# Reshaping a minibinder against D-ribose pyranase

The target was D-ribose pyranase from Bacillota: MKKTKLINSEISYEISKIGHTQMLCISDSGFPVPRTTRKIDIALTNKIPTFLQGLDSVLEELCVEKVILAEEIKSRSPELLEKILERFDNIPVEYISHNDFKKLSGDCEAIIRTGEIISFANIILVAGVTF

The starting design was a 94-residue minibinder: SNKKEKRIIRKALRDAASNDPRKLYKVERSLREVLKILSPKNKEVRRIISYTLSLVDLLLVVAKQGGKGLSEKSINRIFRRIRRSLRRIIRILQ

Predicted structure:
């Protein structure tokens, strides 16, 4: 059996393949996943799983060197943003418009759709190296 | 040497000491000033400054909203993280 809290096979598969500077996205339930991008849909129902549950599972195994967030999260969901920033001590954070975020998400290796209903609960994780 | 950069960051640490949102523009200015003079090879310090600016910016946005969206506990916690990051920069620049 898997030794870590990350037990999802599709997420585990994508993380095992990801190279330096490639990207993974974790999204809320309403995020428009581009047709050309792999959607890993883990949403069960409203709020389940939460965005932070999805994020914490990925962070069990993904080395991250930079994160990208929508600017709008600062004013619209500041409490969630604080919790996100706590997880990325000393990791650069880039803010872009939500429209640019949606466009950039098409370059991700996958988008993990959670059940989250908090506004702008979306993150792009830029993979770092372990060596 | 990193004498000027350390002096600027120590000022930012003093400005962040009181948890006073009105001083956050001074902290932001100090961090951006360091970015202008910091050697390109100090990549770790640049990463910490970027992260710290995100914390400062969150507090500035909330202050513009009259404090709406974060509890006083959350605001104090973010100030502690800002100071911790500033102290880390000083240690690295030694």
């Amino acid at each position: 059996m898997k030794k870590t809290k990350l037990i999802n096979s599709e997420i585990s598969y994508e993380i095992s393949k990801i190279g330096h500077t490639q990207m993974l996205c974790i999204s809320d339930s309403g995020f428009p996943v581009p047709r050309t991008t792999r959607k890993i849909d883990i949403a069960l129902t409203n709020k389940i799983p939460t965005f932070l549950q999805g994020l914490d599972s990925v962070l069990e195994e993904l080395c991250v060197e930079k994160v990208i967030l929508a600017e709008e999260i600062k004013s619209r969901s500041p409490e969630l943003l604080e919790k996100i920033l706590e997880r990325f001590d000393n990791i650069p954070v880039e803010y872009i418009s939500h429209n640019d975020f949606k466009k950039l998400s098409g370059d991700c290796e996958a988008i993990i759709r959670t059940g989250e209903i908090i506004s702008f609960a979306n993150i792009i994780l830029v993979a770092g190296v372990t060596f | 040497s990193n004498k000027k950069e350390k002096r600027i960051i120590r000022k930012a640490l003093r400005d962040a000491a009181s948890n006073d949102p009105r001083k956050l523009y001074k902290v932001e200015r100090s961090l951006r000033e360091v970015l202008k003079i910091l050697s390109p090879k100090n990549k770790e310090v640049r990463r910490i400054i970027s992260y710290t600016l995100s914390l400062v910016d969150l507090l500035l946005v909330v202050a513009k909203q009259g404090g709406k969206g974060l509890s006083e506990k959350s605001i104090n916690r973010i100030f502690r993280r800002i100071r911790r990051s500033l102290r880390r920069i000083i240690r690295i620049l030694q």

However plausible they look, the structures and binding effects described here were computed, not measured.

## Helix 4 and the target's glutamates

The first candidate combined Q65N and I78A and was predicted to destabilize the complex. Gln65, in binder helix 3, had rested against target Ser75, which the shorter asparagine no longer reached reliably. Ile78, in binder helix 4, had packed against target Glu82, which alanine only grazed. New hydrogen bonds from binder Ser71 to target Glu79 apparently did not compensate. Either swap could have been responsible, and the starting design remained the reference, the design to beat.

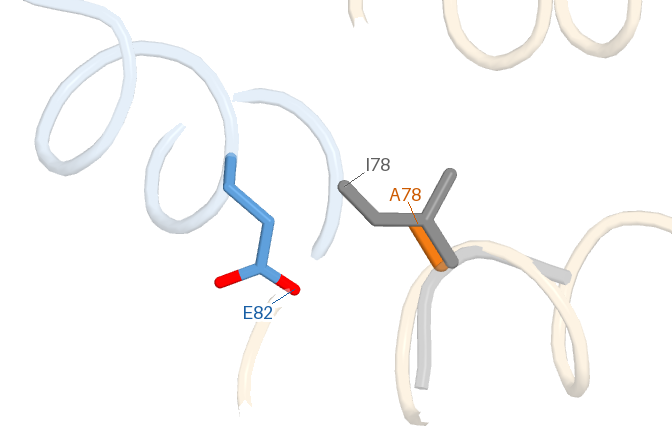
The binder swap I78A beside target Glu82, with the old side chain in gray, the new one in orange and the target in blue. These views use one predicted model apiece and draw its polar contacts as dashes; the text follows the consensus of the predictions, so the two can differ.

R77S with R81H, both in helix 4, brought a large predicted loss. Binder Arg77 had formed salt bridges with target Glu82 and Glu86, while binder Arg81 had lain against Glu86 and hydrogen-bonded to its backbone. Serine and histidine made only faint contact. This acidic face of the target helix probably called for long, positively charged partners.

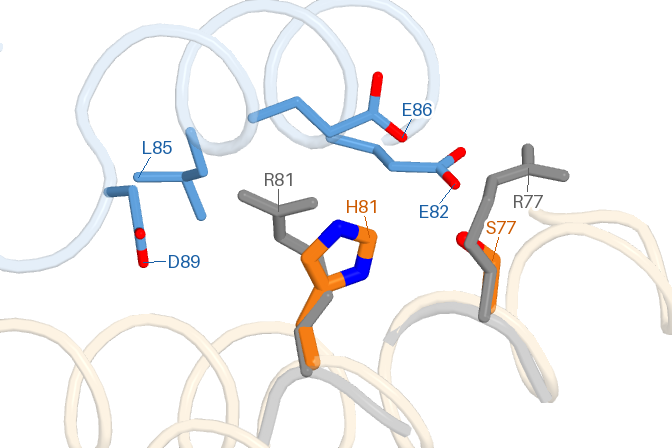
The binder swaps R77S and R81H with target Glu82, Leu85, Glu86 and Asp89.

## A loop and the middle of helix 3

S39D left the predicted stability essentially unchanged. Neither serine nor aspartate at this binder loop position kept contact with the target, so the added charge had no obvious partner. The swap was not kept.

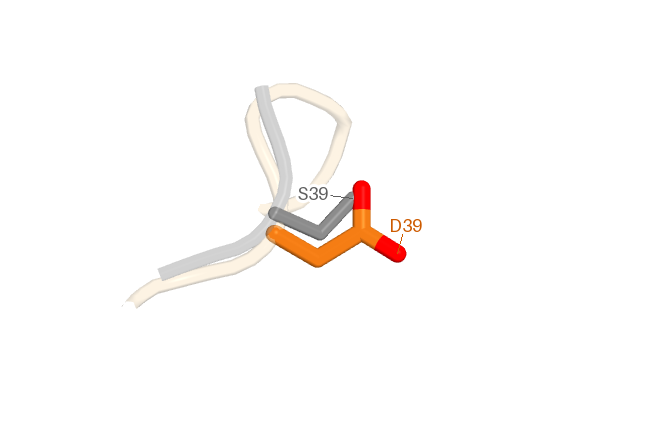
The binder swap S39D, with no target residue near enough to be drawn.

The next candidate, L55M with L58G, was predicted to destabilize the complex severely. In binder helix 3, Leu55 had touched target Leu85, and Leu58 had nestled among target Pro78, Leu81 and Glu82. The altered binder could not be placed reliably, so its contacts were unknown. Glycine removes a side chain's packing and tends to loosen helices, which made L58G a likely culprit, although it was not tested alone.

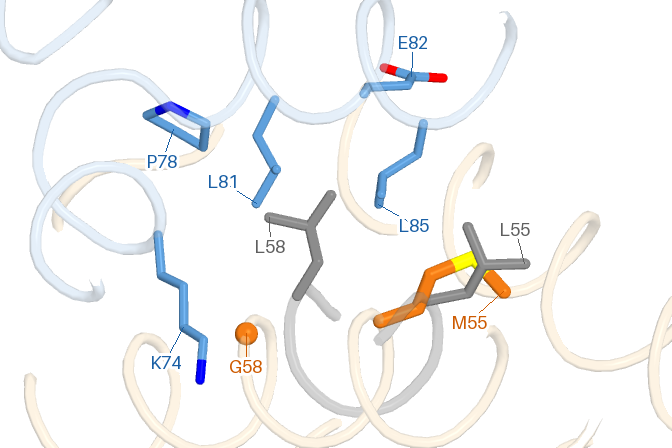
The binder swaps L58G and L55M with target Lys74, Pro78, Leu81, Glu82 and Leu85.

## Along the target's loop and strand

R84A, in helix 4, produced no clear predicted change. It removed a salt bridge with target Asp89, while binder Arg81 gained one with target Glu86 and several helix 3 contacts came or went. The lost bridge seemed dispensable, as exposed charge pairs often are when water competes for both partners. The reference stayed the same.

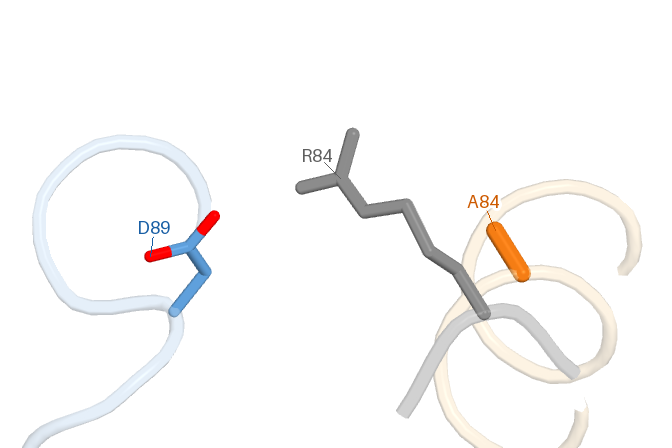
The binder swap R84A beside target Asp89.

R47E reversed a charge in helix 3 and was predicted to stabilize the complex. Both side chains leaned on target Pro92, so that contact did not explain the gain. Elsewhere, binder Tyr51 added packing against target Ile91, and binder Ser85 formed a hydrogen bond with target Asn90. The benefit may therefore have come indirectly, from a better fit along the target loop. This candidate became the reference.

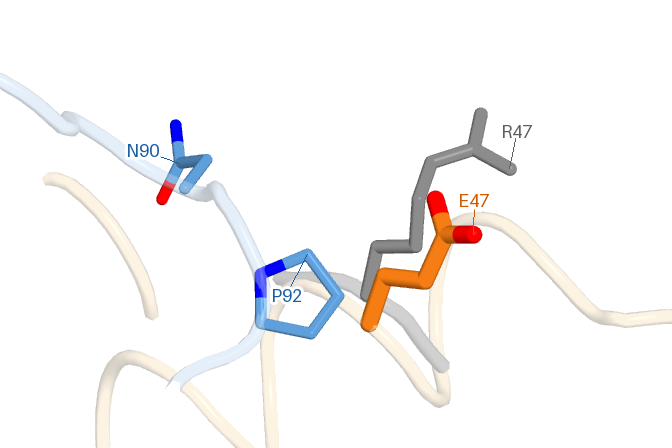
The binder swap R47E near target Asn90 and Pro92.

Y25R together with S54A gave a predicted gain. Position 25, in binder helix 2, had no lasting target contact before or after. In helix 3, Ser54 had touched target Leu85, Val93 and Tyr95. Alanine kept the latter two contacts, and its backbone formed a hydrogen bond with Tyr95. A small, nonpolar, helix-favoring residue plausibly suited this hydrophobic patch, though a contribution from Y25R could not be excluded. Both swaps were carried forward.

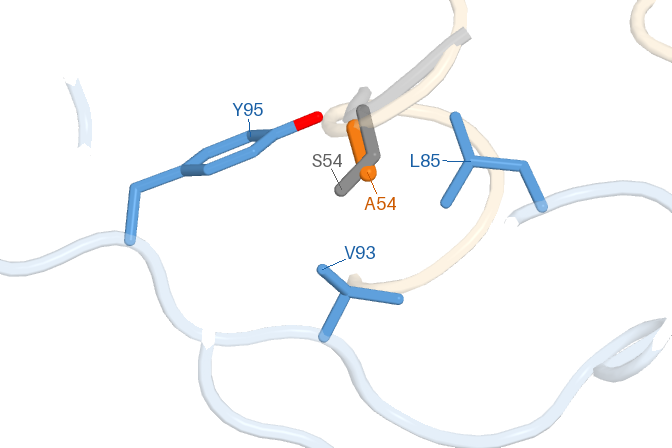
The binder swap S54A facing target Leu85, Val93 and Tyr95.

Pairing K4R with E47R led to a predicted loss. Position 4, in binder helix 1, made no steady contact with either side chain. The restored Arg47 still lay against target Pro92, but the hydrogen bond from binder Ser85 to target Asn90 disappeared. That bond had arrived with Glu47, and losing it may have contributed.

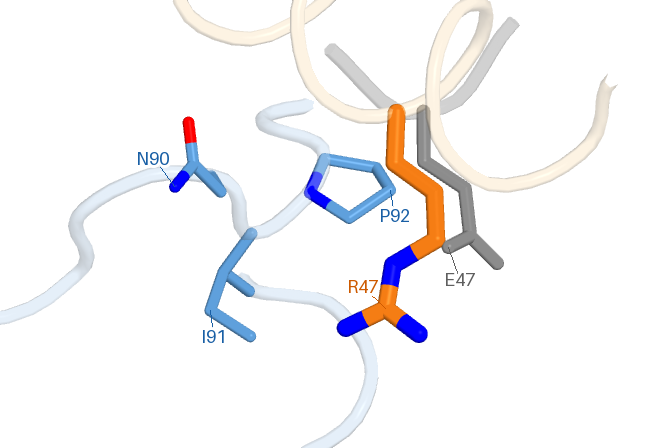
The binder swap E47R with target Asn90, Ile91 and Pro92.

E47R with K64R was predicted to destabilize the complex strongly. Binder position 64, in helix 3, did not engage the target, and Arg47 again met target Pro92. However, binder Ser50 lost its hydrogen bond to the backbone of target Val93, and binder Ala54 lost both its packing and its hydrogen bond with target Tyr95. A looser hold on the strand could have explained the loss, but how either swap would cause it was unclear. The reference kept Glu47.

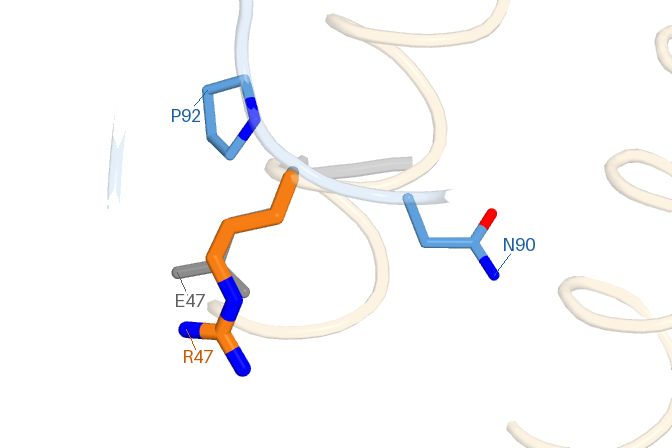
The binder swap E47R beside target Asn90 and Pro92.

K43R made no appreciable difference to the prediction. It preserved the positive charge at a helix 3 position that had no persistent target contact, and it was not adopted.

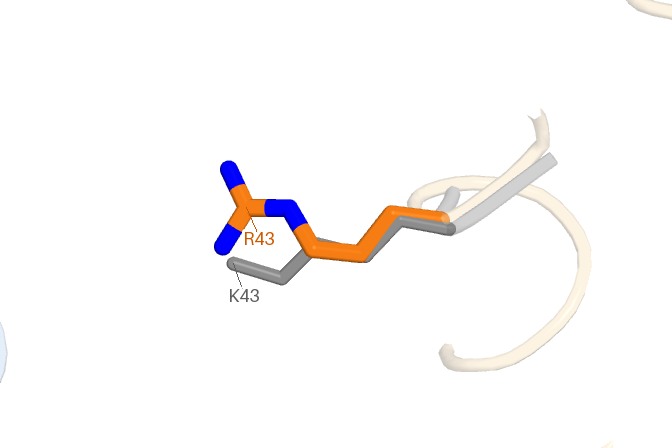
The binder swap K43R, too far from the target for any of its residues to be drawn.

## Facing the target's helices

A candidate carrying L55N in helix 3 and I78V in helix 4 was predicted to stabilize the complex. Both positions kept their partners, with binder Asn55 against target Leu85 and binder Val78 against target Glu82. Nearby, binder Ser71 gained backbone and side-chain hydrogen bonds to target Glu79, and binder Ser74 moved its hydrogen bond from target Glu82 to Glu79. This network may have helped, though the Ser71 bonds had also appeared in the first candidate without a net gain. Neither swap could be credited alone, and both entered the reference.

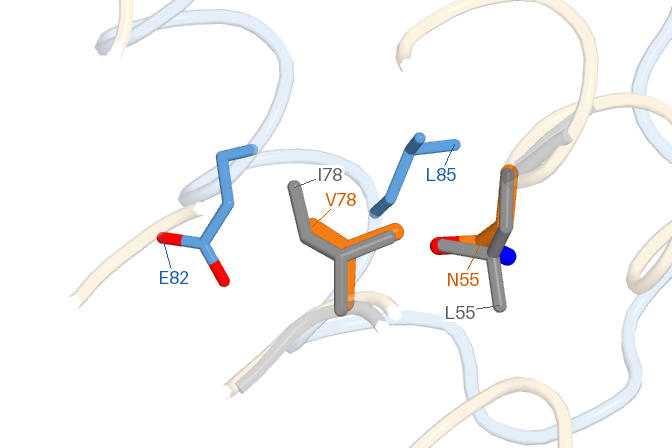
The binder swaps I78V and L55N with target Glu82 and Leu85.

V62Q with V78N resulted in a predicted loss. In binder helix 3, Gln62 reached farther than valine, touching target Pro78 and hydrogen-bonding to the backbone of target Lys74. Binder Asn78 added a hydrogen bond to target Glu82. Yet the bonds from binder Ser71 and Ser74 to target Glu79 vanished. Polar groups must shed water to pair up, and these new bonds perhaps repaid neither that cost nor the lost network.

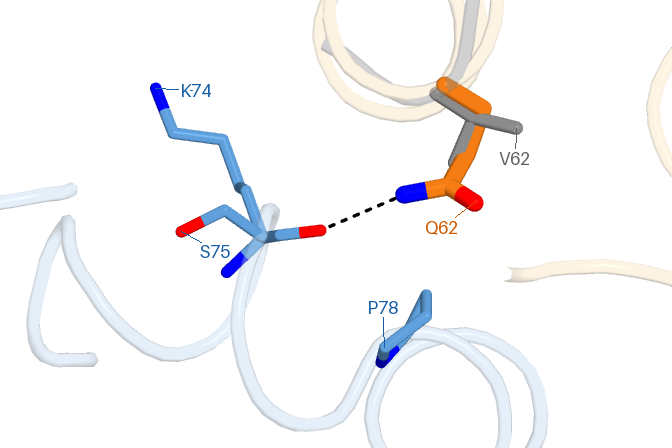
The binder swap V62Q near target Lys74, Ser75 and Pro78.

## Helix 3 against the target's proline and strand

E47R on its own was predicted to be roughly neutral. Contact with target Pro92 persisted, and binder Gln65 gained a hydrogen bond to the backbone of target Ser75. The earlier advantage of glutamate thus seemed to depend on the rest of the binder. The reference was unchanged.

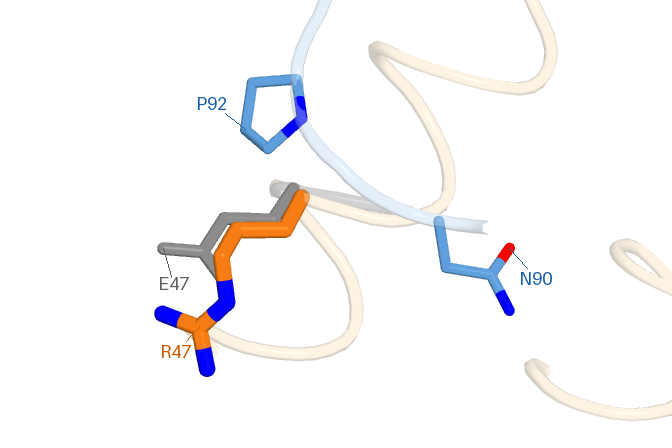
The binder swap E47R next to target Asn90 and Pro92.

A54L was predicted to destabilize the complex. Leucine touched target Leu85 as well as Val93 and Tyr95, but the backbone hydrogen bond to Tyr95 was gone. Binder Glu47 and Ser50 also lost contact with target Pro92, as did binder Ile48 with target Asn90. The bulkier side chain probably propped this part of helix 3 away from the target.

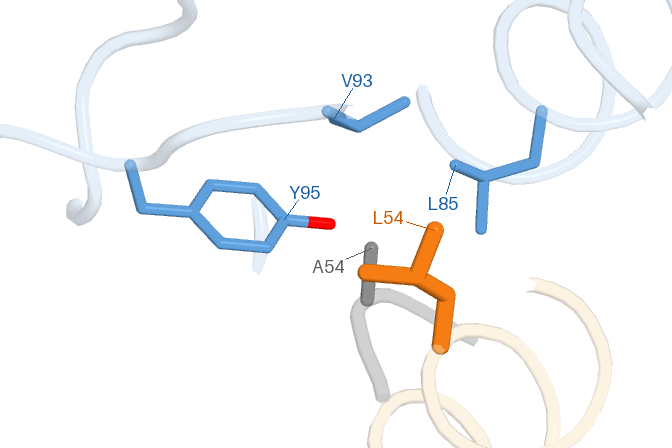
The binder swap A54L against target Leu85, Val93 and Tyr95.

Combining A54M and R88S gave a large predicted loss. Binder Met54 contacted only target Val93, the packing against target Pro92 disappeared, and binder Ser50 lost its bond to the Val93 backbone. In binder helix 4, Arg88 had only brushed target Asp89 and Asn90, and serine made no steady contact. Crowding at position 54 was again a reasonable inference, though R88S may have added to the loss.

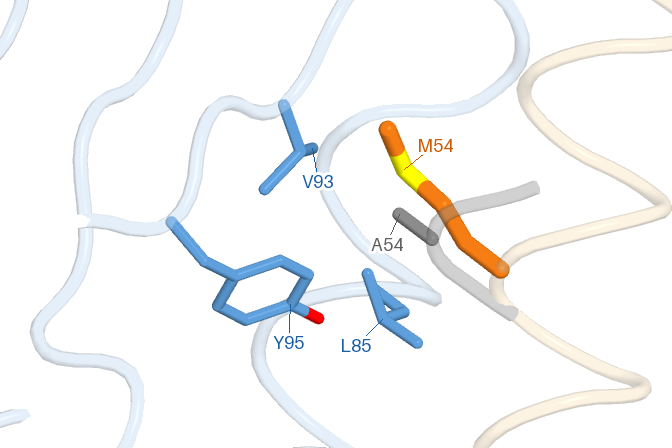
The binder swap A54M with target Leu85, Val93 and Tyr95.

With E47R and T52I, the predicted stability stayed about level. Binder Arg47 kept its contact with target Pro92, and position 52 in helix 3 engaged the target as neither threonine nor isoleucine. Binder Gln65 gained a hydrogen bond to the backbone of target Ser75, and binder Arg81 a salt bridge with target Glu86, without evident benefit. Neither swap was retained.

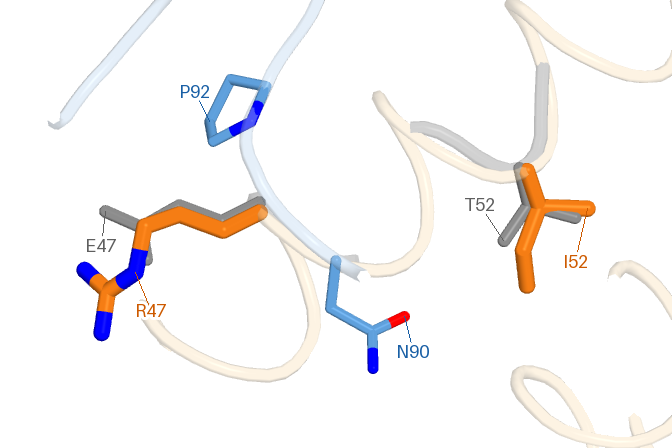
The binder swaps E47R and T52I with target Asn90 and Pro92.

A54Y with S74Y was predicted to destabilize the complex greatly. Binder Ala54 had fitted against target Val93 and Tyr95, and Ser74, in binder helix 4, had hydrogen-bonded to target Glu79. No dependable arrangement emerged with the tyrosines. Their rings may have been too large for one or both sites, but there were no new contacts to check this against.

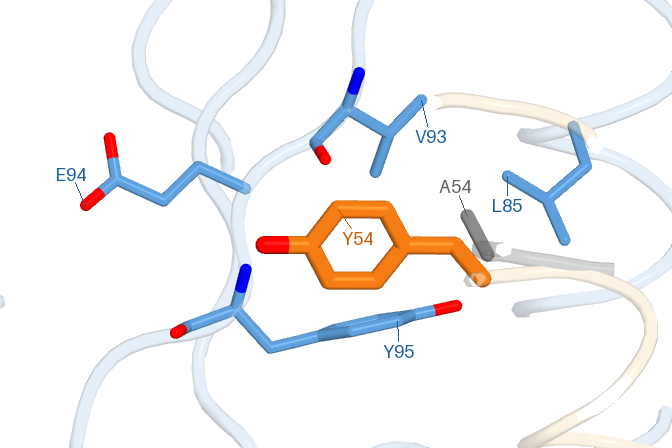
The binder swap A54Y, overlaid on the earlier design's pose, with target Leu85, Val93, Glu94 and Tyr95.

## The interface as a whole

The best design carried Y25R, R47E, S54A, L55N and I78V, and showed a large predicted gain over the start, with a confidently modelled interface.

Its sequence was: SNKKEKRIIRKALRDAASNDPRKLRKVERSLREVLKILSPKNKEVREIISYTLANVDLLLVVAKQGGKGLSEKSINRVFRRIRRSLRRIIRILQ

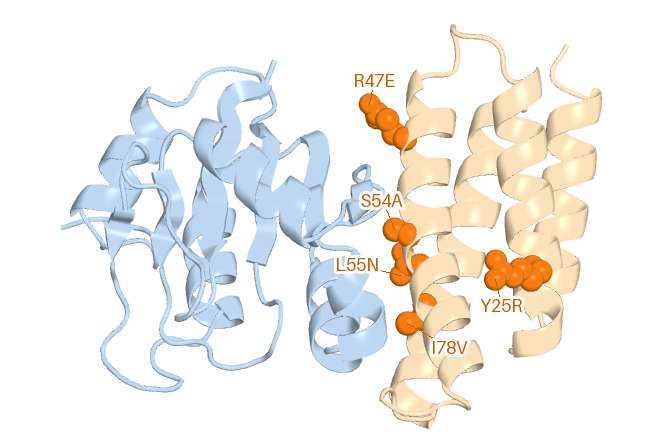
The whole final complex, with the target in pale blue, the binder in pale orange and the side chains that differ from the start as orange spheres.

The predictions favored a binder whose helix 3 lay close against the target. Binder Tyr51, never varied, spanned target Leu85 and the loop from Phe88 to Ile91, while binder Leu58 supplied hydrophobic packing against target Pro78, Leu81 and Glu82. Between them, binder position 54 did best as a small alanine facing target Val93 and Tyr95. Asparagine was accommodated at binder position 55, and glutamate at 47 matched or beat arginine.

On helix 4, the predictions favored long, positive side chains at 77 and 81 opposite target Glu82 and Glu86, with a branched nonpolar residue such as valine at 78. In the best design, small polar serines at binder positions 71 and 74 bonded to target Glu79, and another at 85 to target Asn90. The predictions argued against bulk at binder position 54 and, from paired swaps only, against glycine at 58, alanine or asparagine at 78, tyrosine at 74, and removing both Arg77 and Arg81.